# Walking a Nanobody Across a Loop Phenylalanine

The feature to notice first on this target is a phenylalanine on an exposed loop, a greasy ring that a binder can cover from several sides. The target is an MmcQ/YjbR family DNA-binding protein from Streptomyces, and the binder is a nanobody. Structures and outcomes alike are computed here; none has been measured at the bench.

Target sequence: MSASGDRLQDTARRAALALPDVSHGYPFTPGLDVYKVAGKVFLIVTDDPDEQIITVKCEPEHARAHVRGYASITPGRYLDKRHWISLGPGPGITERLITDAVEDSYDLVAERLPRPAPRVRRARRRRVVPEPPADPRRLRQGQ

Starting nanobody sequence: QVQLQESGGGLVQAGGSLRLSCAASGNTFSENMMGWYRQAPGKEREFVAAITDDGRTNYADSVKGRFTISRDNAKNTVYLQMNSLKPEDTAVYYCASKFGEYWGQGTQVTVSS

Modelled complex:
């Protein structure tokens, strides 16, 4: 389900404010609401009724895939085009996609923090320990 | 780590012109939106102008038509051309990158009547 521009931006703001240690404000212009963690930008909300976009950090390969796969996702404004994307309302721009994009951006930026809270809990990613019934719980060979 | 260094400030009579420069060291400049802010005595720091990496610009209403922001990505430098200066433009001018993640030390501009 695609989101309108207002809903896109409201969704992004809520997702950002649900994350720890987030601050935000308008450091450059009244039209750009900038969200930071540890002094580093992870989300920009463009407060312009004619251009209701958000801008988030994204891994370069994922960024290119998004730009190719979504009509309303473009290389990021304001920051480097390899690591940032801008999302506008449009086909496929769901609240889930928006929330995931904000959380992923936060995680990328927060990687420099000593011990960030686990963010991706829904599909979980765990270090594989020696698997009991499915796989060998034994030490690796080749040693 | 990033350093921003402003230069070009000074004393100028009303109606005059100055060109400020902001040189960046490190690799934060070429892909980032850059901006100029100013702070007059007893006032909050205020936005003056910004420029994206591809040259799109935005200005505070108080300086539109008088100030021009530009950049030279090969030199990692952003400029502020200030024309038709007024006493109310008197302030310390700061360069900033990445929406205030990095700031310069500031350069004084004083406009006398």
């Amino acid at each position: 389900m695609s989101a309108s521009g207002d809903r896109l931006q409201d969704t992004a703001r809520r997702a950002a404010l649900a994350l720890p240690d987030v601050s935000h404000g308008y450091p450059f212009t009244p039209g750009l609401d900038v969200y930071k963690v540890a002094g580093k930008v992870f989300l920009i909300v463009t407060d312009d009724p004619d251009e209701q976009i958000i801008t988030v950090k994204c891994e370069p390969e994922h960024a290119r895939a998004h730009v190719r796969g979504y009509a309303s996702i473009t290389p990021g404004r304001y920051l480097d085009k390899r690591h940032w994307i801008s999302l506008g309302p449009g086909p496929g721009i769901t609240e889930r996609l928006i929330t995931d994009a904000v959380e992923d951006s936060y995680d990328l930026v927060a990687e420099r923090l000593p011990r960030p809270a686990p963010r991706v809990r829904r599909a979980r990613r765990r270090r594989v320990v020696p698997e009991p019934p499915a796989d060998p719980r034994r030490l690796r060979q080749g040693q | 780590q990033v350093q921003l260094q402003e230069s070009g400030g000074g004393l100028v009579q009303a109606g005059g012109s100055l060109r400020l420069s902001c040189a960046a060291s490190g690799n934060t400049f070429s892909e980032n939106m850059m901006g100029w802010y100013r702070q007059a005595p007893g006032k909050e720091r205020e936005f003056v102008a910004a420029i994206t990496d591809d040259g799109r610009t935005n200005y505070a209403d108080s300086v539109k038509g008088r100030f021009t922001i530009s950049r030279d990505n090969a030199k990692n430098t952003v400029y502020l051309q200030m024309n038709s200066l007024k006493p109310e433009d008197t302030a310390v001018y700061y360069c900033a990158s990445k929406f205030g993640e990095y700031w310069g030390q500031g350069t004084q501009v004083t406009v006398s009547s």

Both chains are numbered sequentially, so nanobody positions may differ from standard antibody schemes.

That phenylalanine is the target's F28. In the starting model it is touched by the binder's M33 (CDR1), Y37 and F47 (framework), A50 (CDR2), and A96 and F99 (CDR3). F99 goes deepest, also meeting the target's L32, V34, V41, I44, Y78 and L79. Charges ring this greasy patch: the binder's D53 pairs with the target's K81, while its E31 sits near D80 and its R56 near R77, both like charges. Each variant below is compared with the reference, meaning the best design so far.

## 1. E101Y

The first substitution, E101Y, falls near the end of CDR3. The binder with E101Y is predicted to underperform the reference, which stays as it was. In the reference, E101 rests against the target's K40 and V41, and its side chain hydrogen-bonds to the backbone of V41. With Y101 the model settles on no reliable placement, so there are no new contacts to read. The likely reason is that an acid suits the neighborhood of a lysine better than a neutral ring does.

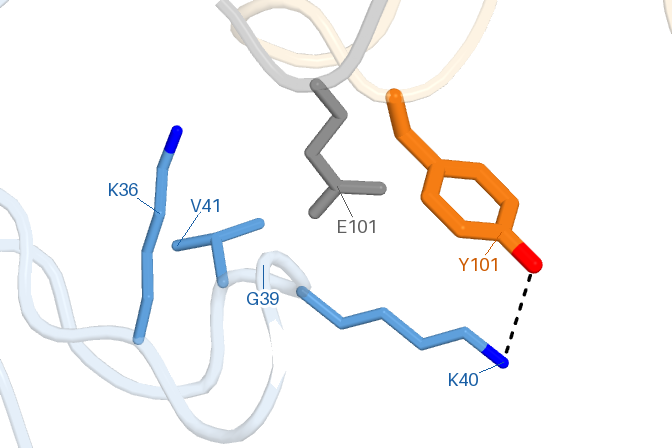
Close-up of E101Y, with the old side chain in gray, the new one in orange and the target's K36, G39, K40 and V41 in blue. Dashes in these pictures mark polar contacts in a single prediction; the text follows the consensus of the predictions, so the two can differ.

## 2. G100D

G100D puts an acid one position earlier in CDR3. As a result of G100D, predicted affinity roughly holds, and the reference is kept. G100 makes only slight contact with the target's F28 and K36. D100 forms a salt bridge with K36 and touches P27, but the binder shifts, and F99 loses both its backbone hydrogen bond to K36 and its contact with V41. The new charge pairing may simply be offset by what F99 gives up.

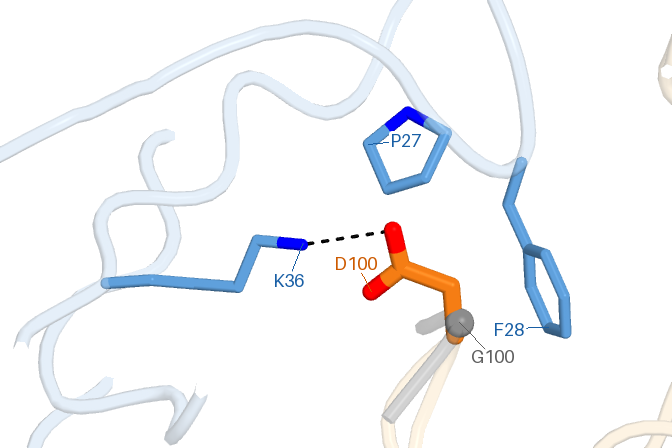
Close-up of G100D, with the target's P27, F28 and K36.

## 3. M33Q

M33Q replaces a greasy CDR1 side chain with a polar one. The interaction made by the M33Q variant is predicted to be far stronger than the reference's, so Q33 is carried forward. M33 lies against the target's F28, L32 and Y78. Q33 keeps the backbone-to-backbone hydrogen bond with Y78 and some contact with its side chain, gives up F28 and L32, and gains a hydrogen bond to T29. Nearby, F47 picks up P30, while Y37 loses P27 and A50 loses F28. A plausible reading is that a polar partner for T29 is worth more here than extra greasy contact.

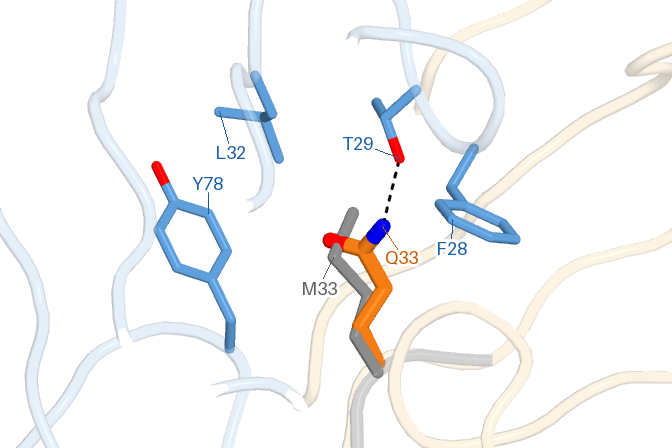
Close-up of M33Q, with the target's F28, T29, L32 and Y78.

## 4. S30F

S30F places an aromatic ring in CDR1. Following S30F, the target is expected to be bound better than by the reference, and F30 is carried forward. Neither S30 nor F30 holds a steady contact with the target, so the contacts do not explain the gain.

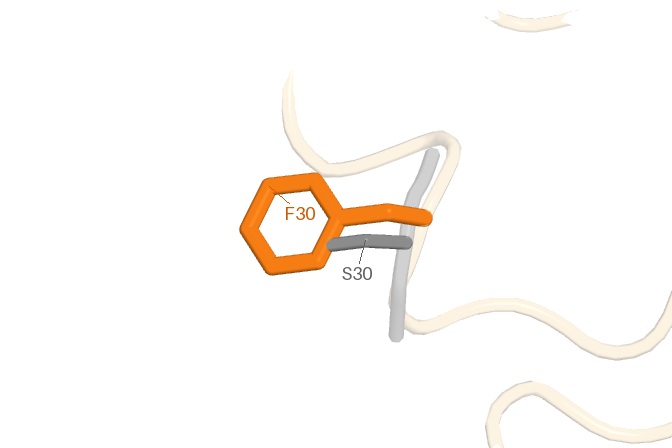
Close-up of S30F, where no target residue lies close enough to be drawn.

## 5. Q33M

Q33M returns position 33 to methionine, now alongside F30. Predicted affinity after Q33M stands far below that of the reference, which keeps Q33. M33 recovers F28 and L32 and keeps the backbone pairing with Y78, but the hydrogen bond to T29 is gone. Elsewhere the binder even gains contacts: T28 touches D80, E31 pairs backbone-to-backbone with L79, and Y37 hydrogen-bonds to the backbone of P27. F47 loses P30. More contacts do not mean a better prediction; the missing polar link to T29 is the likelier cost.

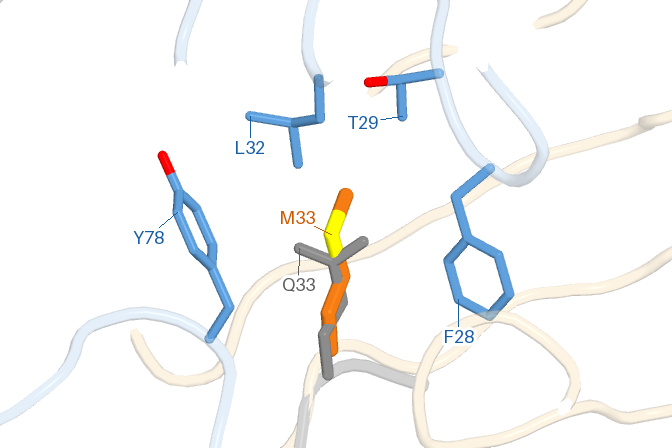
Close-up of Q33M, with the target's F28, T29, L32 and Y78.

## 6. Q33E

Q33E keeps a side chain of similar size but gives it a negative charge. The binder with Q33E is predicted to fall far short of the reference, which is retained. E33 holds only the backbone pairing with Y78; the hydrogen bond to T29 and the contact with the side chain of Y78 both disappear. Being polar is apparently not enough at this position if the link to T29 is lost.

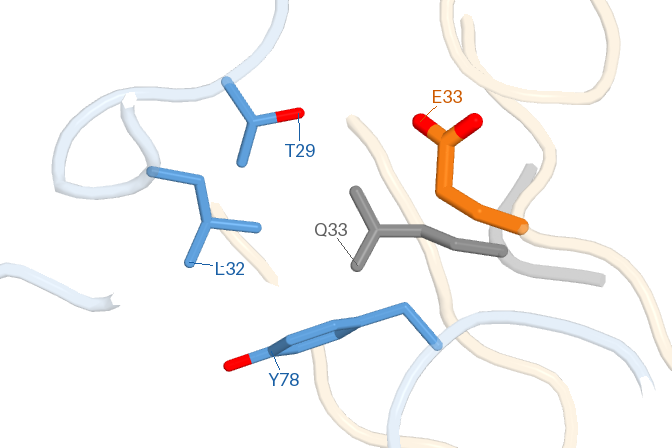
Close-up of Q33E, with the target's T29, L32 and Y78.

## 7. T28L, R56K, N58F and G100I

Four substitutions arrive together: T28L in CDR1, R56K and N58F in CDR2, and G100I in CDR3. As a result of T28L, R56K, N58F and G100I, predicted affinity increases, and all four are carried forward. L28, like T28, has no steady target contact. R56 pairs with E51 but crowds the like-charged R77; K56 pairs with both D48 and E51. F58 adds L32 to the contact N58 had with T29, and I100 lies against F28, which G100 hardly reached. The binder also shifts, with N32 now bonding to the backbone of D80 and D54 pairing with R77. The combined result cannot be divided among the four.

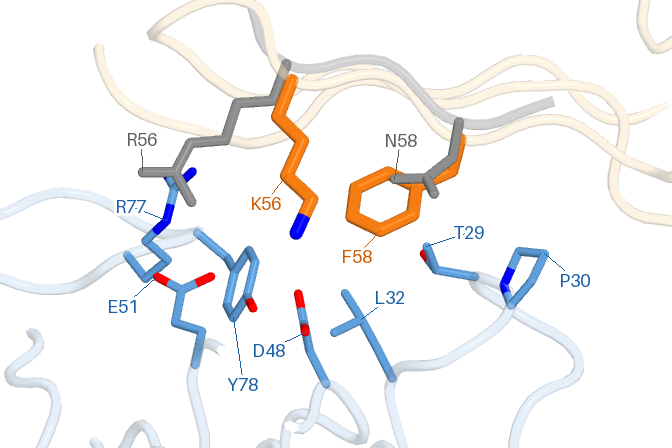
Close-up of R56K and N58F, with the target's T29, P30, L32, D48, E51, R77 and Y78.

## 8. Y102F

Y102F removes a single hydroxyl group at the end of CDR3. The interaction made by the Y102F variant is predicted to be far weaker than the reference's, so Y102 stays. Y102 only grazes the target's K40, and F102 yields no placement the model trusts. So slight a contact does not explain so large a drop.

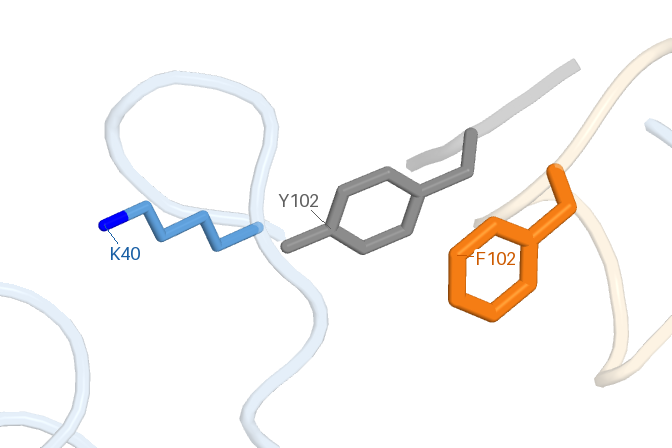
Close-up of Y102F, with the target's K40.

## 9. K56R

K56R exchanges one positive side chain for another in CDR2. Following K56R, the target is expected to be bound far worse than by the reference, which keeps K56. K56 has salt bridges with D48 and E51; for R56 the model gives no dependable pose. Since the charge is unchanged, charge alone cannot account for the loss, though arginine's greater bulk may matter.

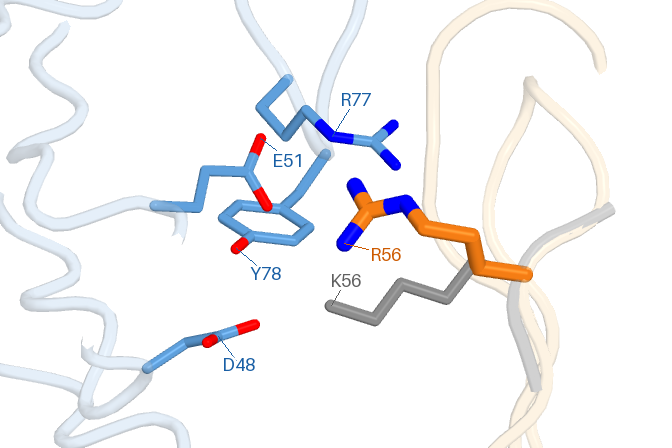
Close-up of K56R, laid onto the earlier design's pose, with the target's D48, E51, R77 and Y78.

## 10. F99M

F99M swaps the central CDR3 ring for a flexible greasy chain. Predicted affinity after F99M stands far below that of the reference, which is unchanged. M99 still reaches V34, V41, I44 and Y78 and keeps the backbone hydrogen bond to K36, but it loses F28, L32 and L79. Q33 also loses its bond to T29. Methionine is greasy too, so the ring itself probably matters in this pocket.

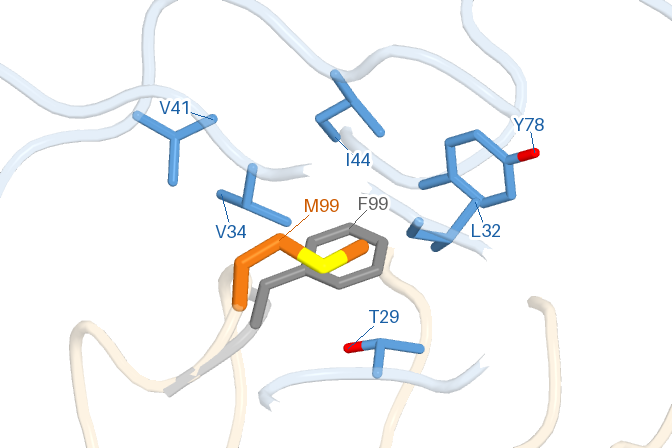
Close-up of F99M, with the old binder laid onto the new pose and the target's T29, L32, V34, V41, I44 and Y78.

## 11. Q33W

Q33W brings a large aromatic side chain to position 33. The binder with Q33W is predicted to underperform the reference by a wide margin, and Q33 remains. W33 covers F28, L32 and Y78 and keeps the backbone pairing with Y78, but loses the hydrogen bond to T29. The binder shifts, costing K56 its salt bridge with E51 and F58 its contact with L32. Greasy cover again seems a poor exchange for the link to T29.

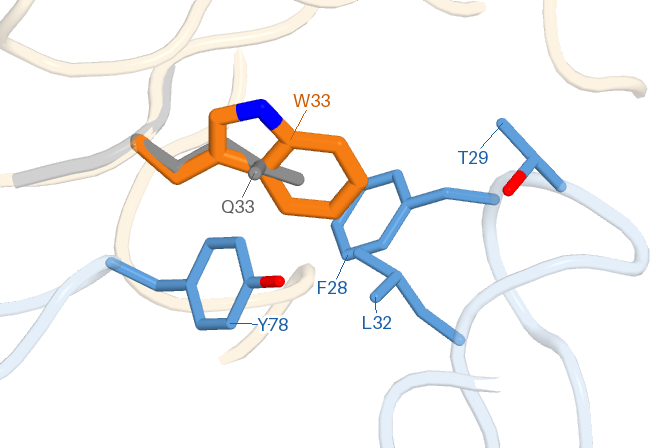
Close-up of Q33W, with the target's F28, T29, L32 and Y78.

## 12. E31M

E31M replaces a CDR1 acid with a neutral, greasy side chain. As a result of E31M, predicted affinity decreases sharply, and the reference stands. E31 rests on D80 and K81 and hydrogen-bonds to the backbone of K81. M31 gets no trustworthy pose. Methionine's side chain cannot replace that hydrogen bond, which may be part of the cost.

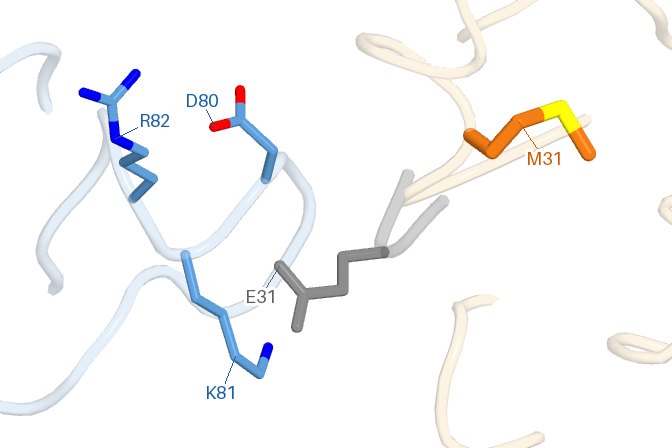
Close-up of E31M, laid onto the earlier design's pose, with the target's D80, K81 and R82.

## 13. Y102E

Y102E puts an acid where the CDR3 tyrosine only skims K40. The interaction made by the Y102E variant is predicted to be much weaker than the reference's, so Y102 is kept. The model offers no firm placement for E102, and an acid near a lysine might have looked favorable. The contacts leave this result unexplained.

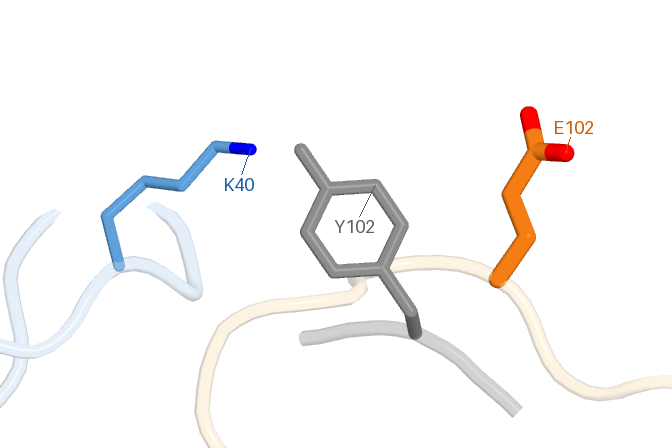
Close-up of Y102E, laid onto the earlier design's pose, with the target's K40.

## 14. E31P

E31P puts a rigid residue at the same CDR1 position as E31M. Following E31P, the target is expected to be bound far worse than by the reference, which keeps E31. P31 still touches D80 and K81, but the hydrogen bond to the backbone of K81 is gone. The binder shifts, and N32 loses its own bond to the backbone of D80. Touching the same residues is evidently not enough without the polar links.

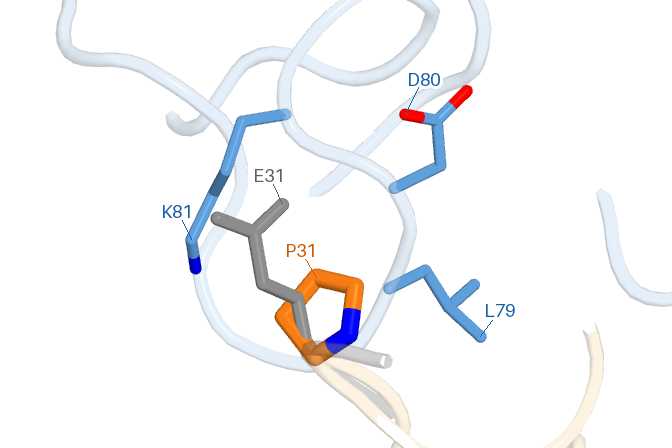
Close-up of E31P, with the old binder laid onto the new pose and the target's L79, D80 and K81.

## 15. I100S

I100S trades a greasy CDR3 side chain for a small polar one. Predicted affinity after I100S stands far below that of the reference, which keeps I100. I100 lies against F28; S100 scarcely meets F28 and K36. As the binder shifts, E31 pairs with the backbone of L79 and D53 gains contacts with Y78, but N32 loses D80 and Q33 loses T29. Serine is probably too small and polar to cover F28 well.

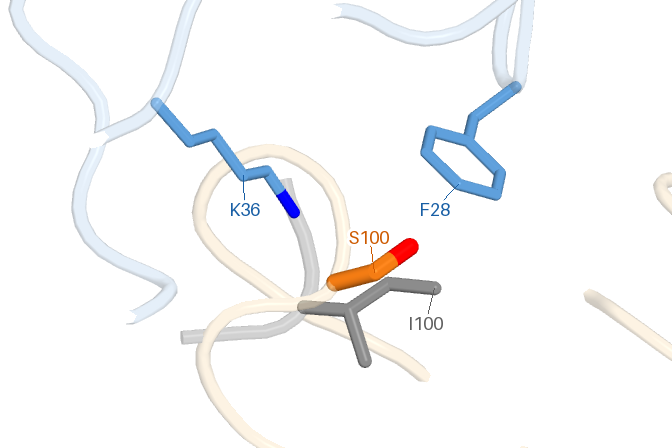
Close-up of I100S, with the target's F28 and K36.

## 16. F58M

F58M replaces a CDR2 ring with a flexible greasy chain. The binder with F58M is predicted to perform far worse than the reference, which keeps F58. M58 still touches T29 but loses L32. Around it, T52 loses Y78 and K56 loses its salt bridge with E51. The ring appears to suit this spot better than a greasy chain of another shape.

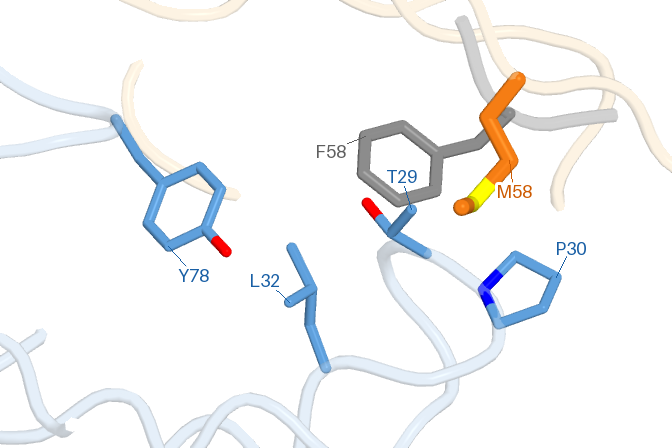
Close-up of F58M, with the target's T29, P30, L32 and Y78.

## 17. F99W

F99W enlarges the central CDR3 ring. As a result of F99W, predicted affinity decreases greatly, and the reference keeps F99. F99 fills the greasy patch from F28 to L79, whereas W99 finds no convincing pose. Tryptophan is aromatic too, so its larger size is the likelier problem.

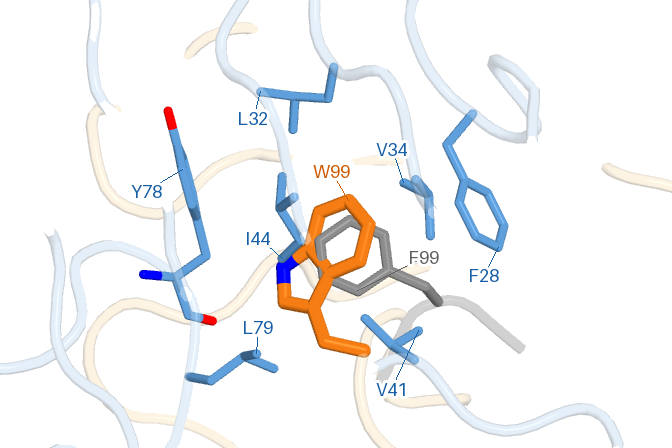
Close-up of F99W, with the target's F28, L32, V34, V41, I44, Y78 and L79.

## The final design

The best design overall is the reference from variant 7. It carries T28L, S30F, M33Q, R56K, N58F and G100I, is predicted to bind far better than the starting nanobody, and has an interface the model places with confidence.

Final nanobody sequence: QVQLQESGGGLVQAGGSLRLSCAASGNLFFENQMGWYRQAPGKEREFVAAITDDGKTFYADSVKGRFTISRDNAKNTVYLQMNSLKPEDTAVYYCASKFIEYWGQGTQVTVSS

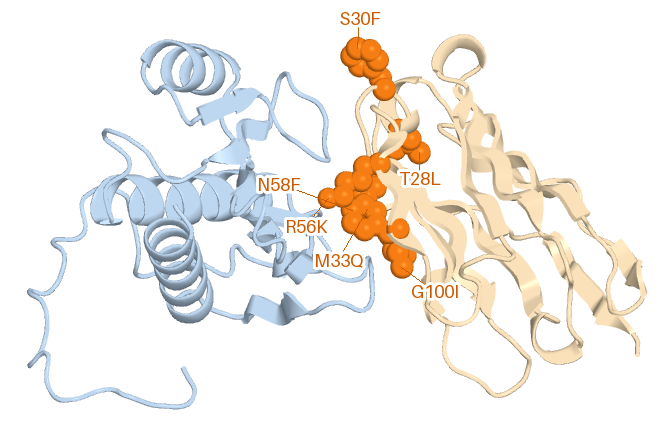
The whole final complex, with the target in pale blue, the binder in pale orange and the side chains that differ from the start as orange spheres.

## What this target wants from a binder

The predictions favor a phenylalanine at position 99, set into the greasy patch formed by the target's F28, L32, V34, V41, I44, Y78 and L79. Both a flexible chain and a larger ring are predicted to do much worse there. Position 33 favors a neutral polar glutamine that reaches T29; greasy, aromatic and acidic replacements all lose that link and rank far lower.

At the edges, the predictions favor an acid at 31 for the backbone of K81, an acid at 101 beside K40 and V41, and a lysine at 56 facing D48 and E51. Position 58 favors phenylalanine over methionine against T29 and L32. At 100, isoleucine over F28 is predicted to be much better than serine, while aspartate roughly matched glycine in an earlier background. Because the changes at 28, 56, 58 and 100 arrived together, their separate shares in that gain remain unknown. Tyrosine at 102 is best left alone, and phenylalanine at 30 looks helpful, though the contacts explain neither.

What to avoid is trading a specific polar link for more greasy surface, or assuming that a similar side chain will fit in the same place.